# An antibody Fv against a PIN domain-containing protein

This site on a PIN domain-containing protein mixes nonpolar and charged groups on a largely helical surface. Leucine, isoleucine and methionine lie among several aspartates, an arginine and a histidine. A binder has to cover the nonpolar patches without leaving charges cut off from water and unpaired.

Target sequence: MTPLLDTHVLVFLANHNAGRLPAPMLDAIDSAVQSPRVSVASLWEIALKVRAGKLAIDIPPPALPIYCRDMGFVTLPIASEHVLTELDLLPPTRDPFDRLLLAQAQVEGLRLMTLDRALVDHPLAWRAEA

Starting Fv: VH: QVQLQESGPGLVKPSETLSLTCTVSGFSISGYSYHWVRQAPGKGLEWLGVILPLGITYYNTPFTSRLTISVDTSKNQFSLKLSSVTAADTAVYYCARGSYTAFGHWGQGTLVTVSS VL: EIVLTQSPDFQSVTPKEKVTITCRASQSIGDSLHWYQQKPDQSPKLLIKHAKKLESGIPSRFSGSGSGTDFTLTINSLEAEDAATYYCQQLFGKSVTFGQGTKLEIK

A model of the two together, with the target as the first chain:
């Protein structure tokens, strides 16, 4: 399944902290047959956190789309279907960014690549293949 | 077929700038990270620095004042400049392409001697 | 800075024996530890990534183990062509470091 990168996964990559990610995730990103997806929702979350002083990122937020393109990632826009779709299974968190990313994964046939303990067991979460 | 090839002068005078180029063939240089590593004669491997997409660089601490790594995407090349060299900078210099996790592709290396 | 200390620095080895090289990190680095082989007058060659994953084209007599701070490279039934210097490398931090190297020679 094609990965949809959670916001914090993108941040680790963008900040040259990829070594903090589990090896199976790095292997999947490096060897993905279909390009990993990055949601515009994650770009927006980063922009909000940087403006609020809650996140330091080495890449200025306006350059993030170019960064993603150069990395071979596909930026996934937010469509009406993504925001209107009811999730088959609700996550235990009420975070609207998490819910939107899961809805995008459901609609687009993707799997959310995440380290968030609240999300890692979700059926739409990305898992390493055996 | 991915290949990396170092080029540049093999002899540099003390106090001058060591300048090397790595030419990448078999793929576009965009979207990858590229490293410089050196090895003094009879010694181990020493990482110098990396250039990431968008030209962002990280340098090994001893070299931050002397080292510049740059990229020229139109020529599919990246470069190293090390200023104010001494005999201690005599080494084989390697360029390497990193994945996020390991250096899978290396150039053949080029010896640079710093001598009067 | 994350320091990698290899052991031994040098070992004279007999063909067909099992060889073990260790690498110890000064702090936990998870599985972000990689192994390289370097033969005289050649570039380093990636053997093992992520502590345990054998790179494509590397003979199965090579294996890696460990996580956190203690890592091992094993050559199971050494061949003459395995005479080389071996380096561990960490990519956990923003800076890259290598171990000091372990030189294997054939008796």
């Amino acid at each position: 399944m094609t990965p949809l990168l959670d916001t914090h996964v993108l941040v680790f990559l963008a900040n040259h902290n990829a070594g903090r990610l589990p090896a199976p995730m790095l292997d999947a990103i490096d060897s993905a047959v279909q390009s990993p997806r990055v949601s515009v929702a994650s770009l927006w979350e980063i922009a909000l956190k940087v403006r609020a002083g809650k996140l330091a990122i080495d890449i200025p937020p306006p350059a993030l789309p170019i960064y993603c393109r150069d990395m071979g990632f596909v930026t996934l826009p937010i469509a009406s279907e993504h925001v209107l779709t009811e999730l088959d299974l609700l996550p235990p968190t009420r975070d609207p960014f998490d819910r939107l990313l899961l809805a995008q994964a459901q609609v687009e046939g993707l799997r959310l690549m995440t380290l968030d303990r609240a999300l890692v067991d979700h059926p739409l979460a990305w898992r390493a293949e055996a | 077929q991915v290949q990396l090839q170092e080029s540049g002068p093999g002899l540099v005078k003390p106090s001058e700038t060591l300048s090397l180029t790595c030419t990448v063939s078999g793929f576009s240089i965009s979207g990858y990270s590229y490293h410089w590593v050196r090895q003094a004669p009879g010694k181990g491997l020493e990482w110098l620095g990396v250039i990431l997409p968008l030209g962002i660089t990280y340098y090994n601490t001893p070299f931050t004042s002397r080292l510049t790594i740059s990229v020229d995407t139109s020529k599919n090349q990246f470069s190293l400049k090390l200023s104010s060299v001494t005999a201690a900078d005599t080494a084989v210099y390697y360029c390497a392409r990193g994945s996020y996790t390991a250096f899978g592709h290396w150039g053949q290396g080029t010896l640079v001697t710093v001598s009067s | 800075e994350i320091v990698l200390t290899q052991s031994p620095d040098f070992q004279s080895v007999t063909p067909k024996e099992k060889v073990t090289i260790t690498c110890r990190a000064s702090q936990s680095i998870g599985d972000s530890l990689h192994w390289y082989q370097q033969k005289p007058d050649q570039s380093p060659k990636l053997l093992i990534k992520h502590a345990k994953k054998l790179e494509s084209g590397i003979p199965s007599r090579f294996s890696g183990s460990g996580s956190g701070t203690d890592f091992t490279l094993t050559i199971n039934s050494l061949e003459a062509e395995d005479a080389a210097t071996y380096y561990c490398q960490q990519l956990f931090g923003k800076s890259v470091t290598f171990g000091q190297g372990t030189k294997l020679e054939i008796k």

Structures and binding outcomes alike are in silico predictions from a model of the interface, not measurements. Numbering runs sequentially along each chain and follows no antibody scheme. Binder residues are labelled heavy or light, and each round mutates the best design so far, called the reference.

## Heavy CDR1 and target Asp70

In round 1, when heavy Ser30Ile is introduced into the starting design, predicted binding improves. Serine only grazes target Asp70, whereas isoleucine packs against it, so the gain plausibly comes from added contact surface. The mutation is carried forward.

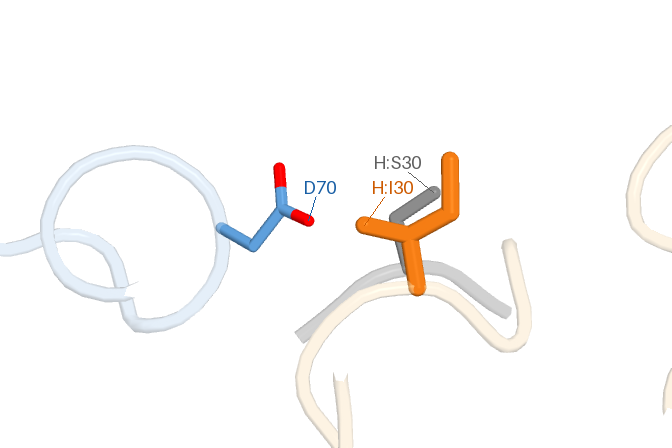
Heavy Ser30Ile beside target Asp70, with the old side chain in gray, the new one in orange and the target in blue. These views use one predicted model apiece and draw its polar contacts as dashes; the text counts only contacts that most of the models share.

With heavy Gly31Tyr, in round 2, the binder is predicted to hold the target far less firmly. Glycine lies lightly against target Asp70 and Met71, and the variant cannot be placed reliably. There may be no room for a ring here. Glycine stays.

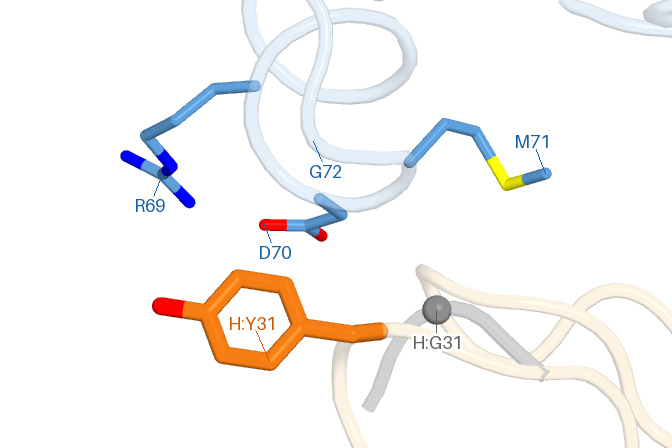
Heavy Gly31Tyr with target Arg69, Asp70, Met71 and Gly72.

## Aromatic positions and their surroundings

Applied to the reference in round 3, heavy Tyr100Leu, light Lys53Ser and light Lys94Gly strongly disfavor modelled binding and are dropped. In the reference, the tyrosine packs against target Leu13, Ala18, Leu26 and Met71. Light Lys53 forms a salt bridge with target Asp27, while light Lys94 pairs with target Asp58 and hydrogen-bonds to Asn15 and His16. The variant has no dependable binding geometry, and the loss cannot be assigned to any one mutation.

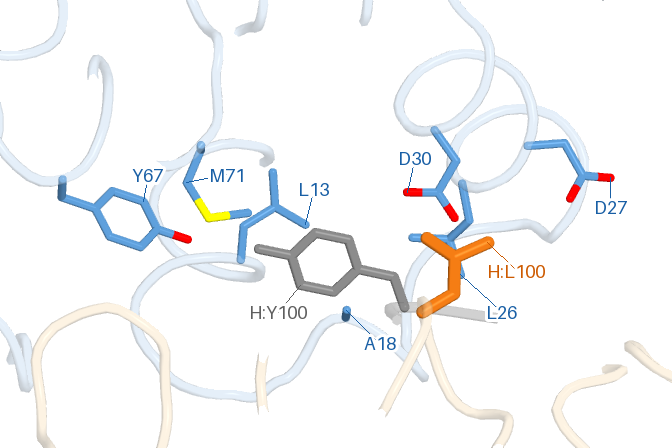
Heavy Tyr100Leu, laid onto the earlier design's pose, with target Leu13, Ala18, Leu26 and Met71.

In round 4, heavy Tyr58Trp seems to diminish predicted affinity sharply. Tyrosine rests on target His16 and hydrogen-bonds to Asp58, but the model finds no convincing placement for the variant. The bulkier indole may not fit this spot, and tyrosine remains.

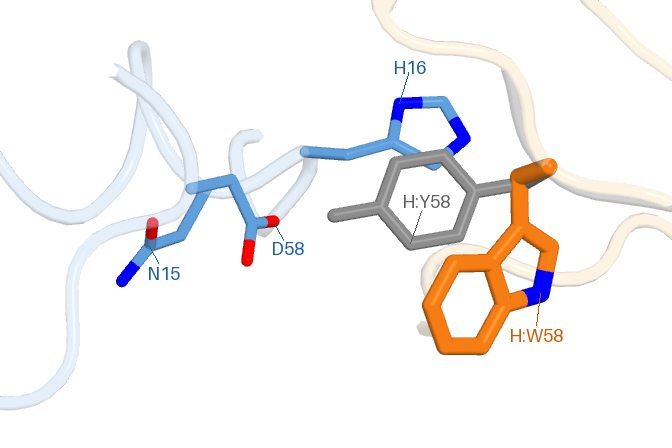
Heavy Tyr58Trp, laid onto the earlier design's pose, with target Asn15, His16 and Asp58.

Per the model, binding after heavy Tyr32Asn in round 5 moves upward, and this variant becomes the reference. Neither residue makes a steady contact with the target. Light Phe92 gains packing against target Gly19, but the contacts do not really explain the improvement.

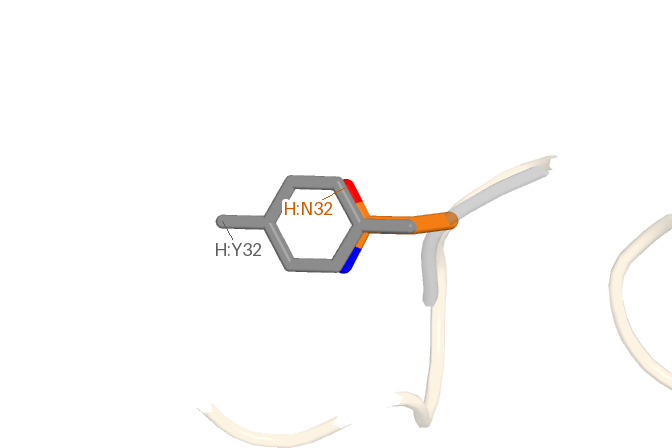
Heavy Tyr32Asn, with no target residue close enough to be drawn.

With light Phe92Tyr in place in round 6, the target is predicted to be engaged about as well as by the reference. Both rings lie against target Gly19 and Arg20, so the hydroxyl appears to add little. Phenylalanine is retained.

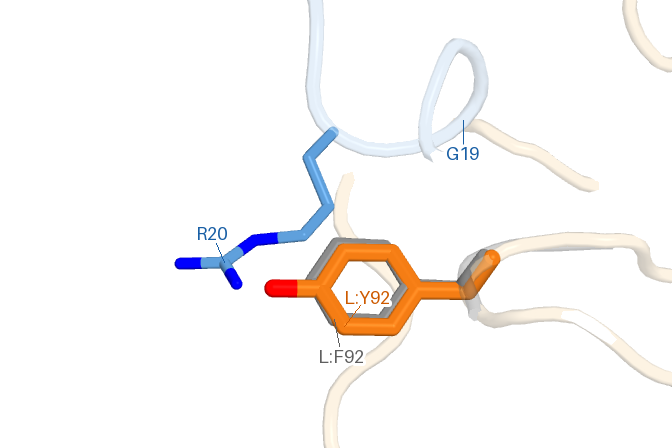
Light Phe92Tyr with target Gly19 and Arg20.

When heavy Tyr58Asp, heavy Tyr100Phe and light Leu91Gly are introduced in round 7, computed binding holds roughly steady. Heavy Asp58 still meets target His16 but lacks the hydrogen bond to target Asp58. Heavy Phe100 keeps most of the tyrosine's contacts, exchanging target Met71 for Ile29, which suggests that the ring matters more than the hydroxyl. Light Gly91 gives up target His16 and only brushes Gly19, against which light Phe92 no longer packs. Gains and losses may cancel, and the reference is unchanged.

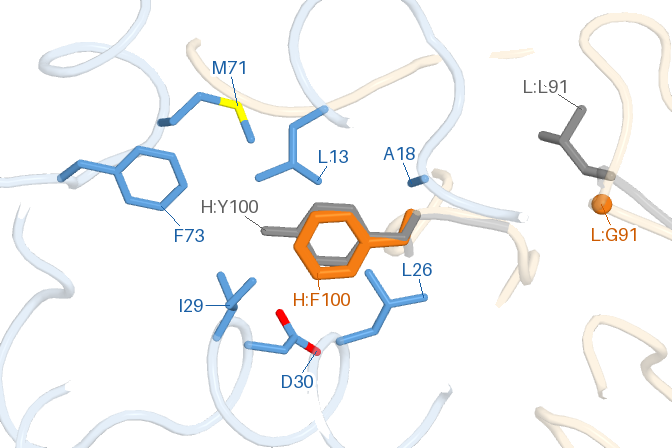
Heavy Tyr100Phe and light Leu91Gly with target Leu13, Ala18, Leu26, Ile29, Asp30 and Met71.

With heavy Tyr100Val alone, in round 8, the binder is expected to hold the target much less firmly. Valine still reaches target Ala18, Leu26 and Asp30 but loses Leu13 and Met71. A short, branched side chain probably cannot span this largely nonpolar patch as a ring does. New packing between light His50 and target Leu26 does not make up the loss, so tyrosine stays.

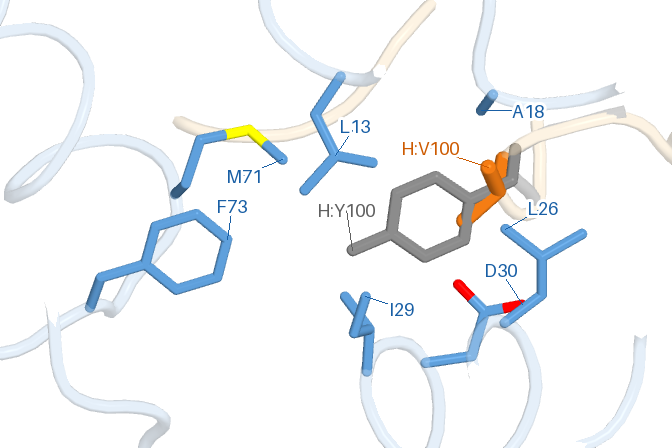
Heavy Tyr100Val with target Leu13, Ala18, Leu26, Asp30 and Met71.

## The target stretch from His16 to Asp30

Applied together in round 9, heavy Ser99Arg, heavy Thr101Val and light Gly30Arg favor predicted binding, and all three enter the reference. Where serine scarcely reaches target Asp30, heavy Arg99 packs against it, forms a salt bridge with it and hydrogen-bonds to the backbone of target Met71. Heavy Val101 swaps a hydroxyl for a methyl, keeping target Ala18 and adding Leu26. Light Arg30 replaces a glycine with no steady contact, lying along target Arg20 and hydrogen-bonding to its backbone. Heavy Tyr100 also picks up target Ile29. Each mutation could contribute, but their shares cannot be separated.

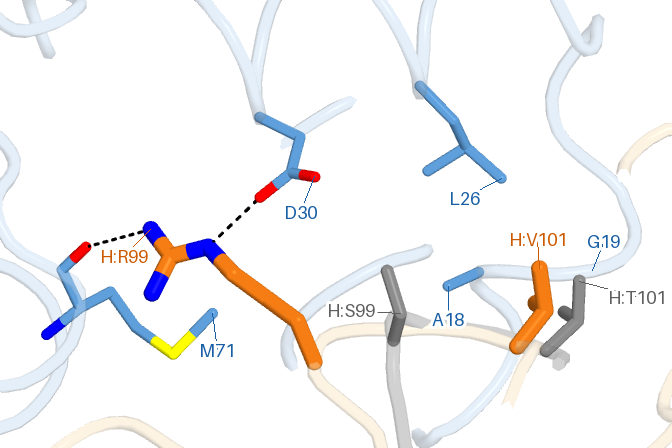
Heavy Thr101Val and heavy Ser99Arg with target Ala18, Gly19, Leu26, Asp30 and Met71.

In round 10, light Leu91Gly seems to diminish modelled affinity and is not kept. Leucine packs against target His16, whereas glycine only skims Gly19, and heavy Arg99 also loses its packing against target Asp30. Uncovering His16 may carry a cost that the companion mutations or the different background mask in round 7.

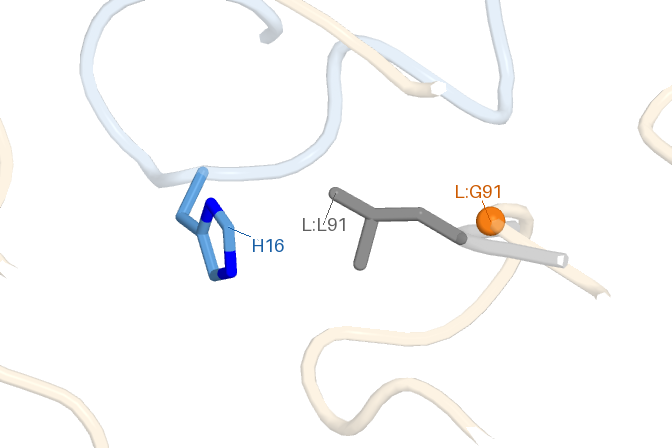
Light Leu91Gly with target His16.

Per the model, binding after heavy Ile56Val, light Asp31Gly and light Gly93Asp in round 11 moves neither clearly up nor down. Valine, like isoleucine, only grazes target Asp58 and Ile59, and light Gly31 sheds faint contacts with target Ala23 and Pro24. Light Asp93 gains a salt bridge to target Arg20, but light Arg30 now brings a like charge close to that same residue. Among other shifts, heavy Leu54 loses target Ile59 and heavy Tyr100 loses target Ile29. These effects may offset one another, and the reference stands.

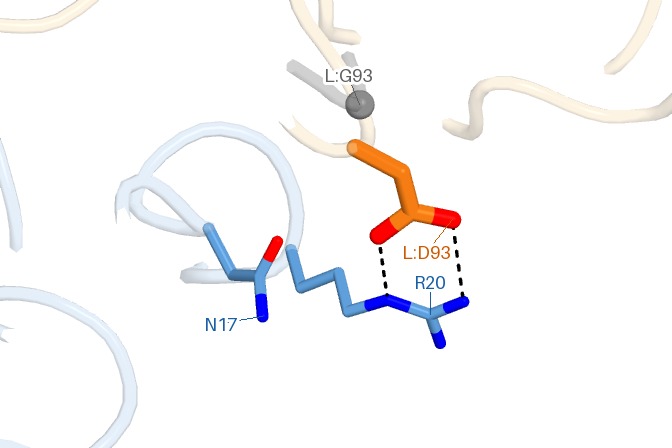
Light Gly93Asp with target Asn17 and Arg20.

With light Lys53Phe in place in round 12, the modelled binder engages the target less well than the reference does. Lysine packs against target Asp27 and pairs with its charge, while phenylalanine makes only glancing contact with Ala23. The lost salt bridge is the likely cause, although heavy Arg99 and Tyr100 also lose packing against target Asp30 and Ile29, respectively. Lysine is kept.

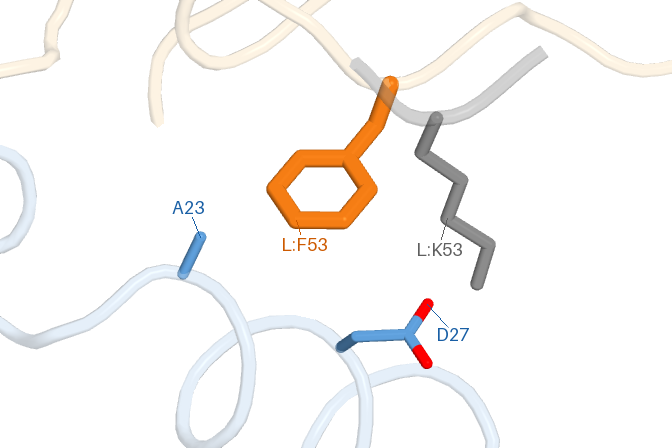
Light Lys53Phe with target Ala23 and Asp27.

When round 13 introduces heavy Ser33Asp, heavy Tyr100Trp and light Phe92Tyr, predicted binding stays about level. Tryptophan keeps target Leu26, Ile29, Asp30 and Met71 but loses Leu13 and Ala18. Heavy Asp33 comes just within reach of target His16, and light Tyr92 adds a backbone hydrogen bond to target Arg20. A larger ring seems tolerable at heavy position 100, at least in this company. None of the three is adopted.

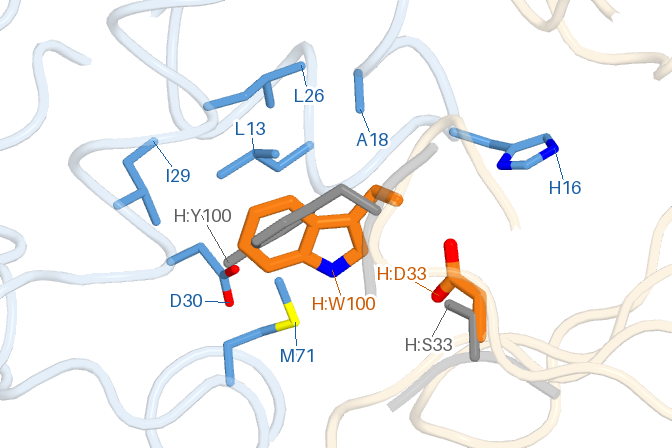
Heavy Tyr100Trp and heavy Ser33Asp with target Leu13, His16, Ala18, Leu26, Ile29, Asp30 and Met71.

With light Phe92Tyr alone, in round 14, the binder is computed to hold the target about as firmly as the reference does. Either ring packs against target Arg20, while heavy Arg99 loses its packing against target Asp30. As in round 6, the hydroxyl brings no evident benefit, and phenylalanine stays.

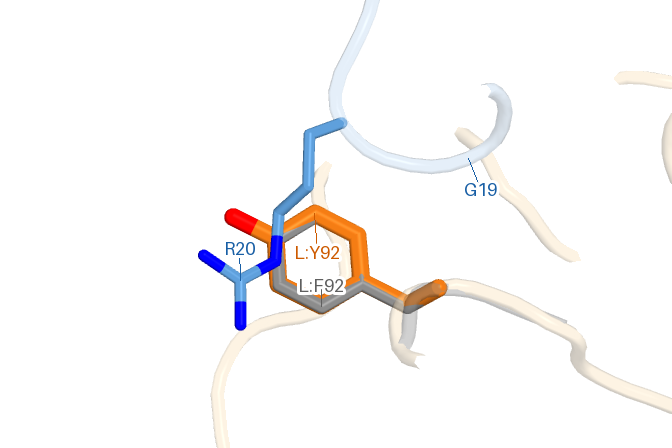
Light Phe92Tyr beside target Gly19 and Arg20.

Applied in round 15, heavy Arg99Met, light His50Leu and light Phe92Asn greatly disfavor predicted binding and are discarded. They remove the charge paired with target Asp30, the imidazole against target Ala23 and Leu26, and the ring against target Arg20. No trustworthy complex emerges, and any of these losses could be responsible.

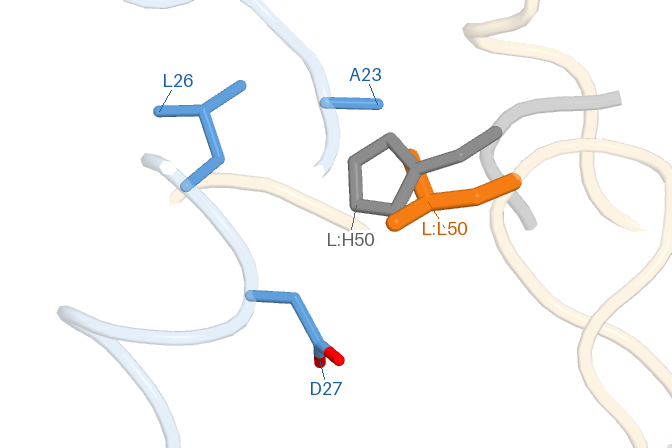
Light His50Leu with target Ala23, Leu26 and Asp27.

## Heavy CDR2 and target Tyr67

In round 16, heavy Pro53Ile seems to lower computed affinity. Isoleucine keeps proline's contacts with target Tyr67 and Met71 and adds Asp70, so lost contacts do not account for the decline. Proline's rigid ring may help shape the loop, and it is retained.

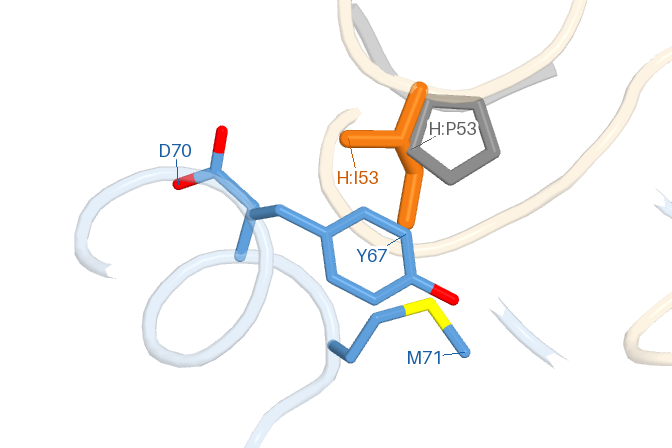
Heavy Pro53Ile with target Tyr67, Asp70 and Met71.

## The whole interface

The best design overall is the reference set in round 9, which is predicted to bind far better than the start and has a confidently modelled interface. It carries heavy Ser30Ile, Tyr32Asn, Ser99Arg and Thr101Val, together with light Gly30Arg.

Final Fv: VH: QVQLQESGPGLVKPSETLSLTCTVSGFSIIGNSYHWVRQAPGKGLEWLGVILPLGITYYNTPFTSRLTISVDTSKNQFSLKLSSVTAADTAVYYCARGRYVAFGHWGQGTLVTVSS VL: EIVLTQSPDFQSVTPKEKVTITCRASQSIRDSLHWYQQKPDQSPKLLIKHAKKLESGIPSRFSGSGSGTDFTLTINSLEAEDAATYYCQQLFGKSVTFGQGTKLEIK

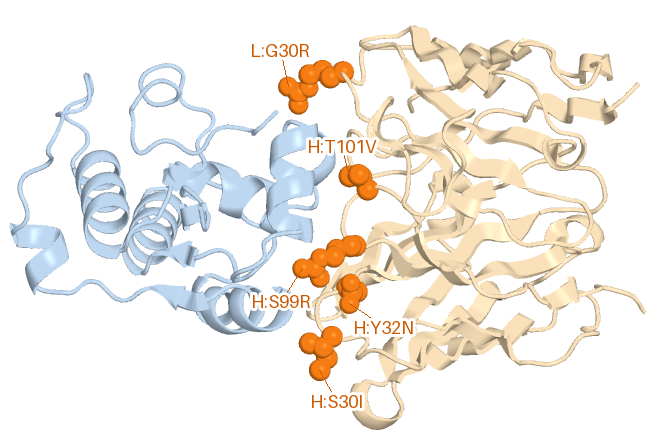
The whole final complex, with the target in pale blue, the binder in pale orange and side chains that differ from the start as orange spheres.

The predictions favor an aromatic ring at heavy position 100, spanning the target's nonpolar patch of Leu13, Ala18, Leu26, Ile29 and Met71. They also favor positive side chains facing the target's aspartates. The clearest case is light Lys53 at target Asp27, while heavy Arg99 at target Asp30 and light Lys94 at target Asp58 are tested only in combinations. In the final model, light Lys49 of the framework also pairs with target Asp30.

Further packing comes from heavy Ile30 against target Asp70, heavy Pro53 against target Tyr67 and Met71, and heavy Tyr58 and light Leu91 against target His16. Either phenylalanine or tyrosine suits light position 92 beside target Arg20. Asparagine is preferred over tyrosine at heavy position 32, for reasons that remain unclear.

The predictions argue against a bulky ring at heavy position 31, tryptophan at heavy 58, isoleucine in place of heavy Pro53 and a small aliphatic side chain at heavy 100. In the light chain, they disfavor trading Lys53 for a nonpolar ring or trimming Leu91 to glycine on its own.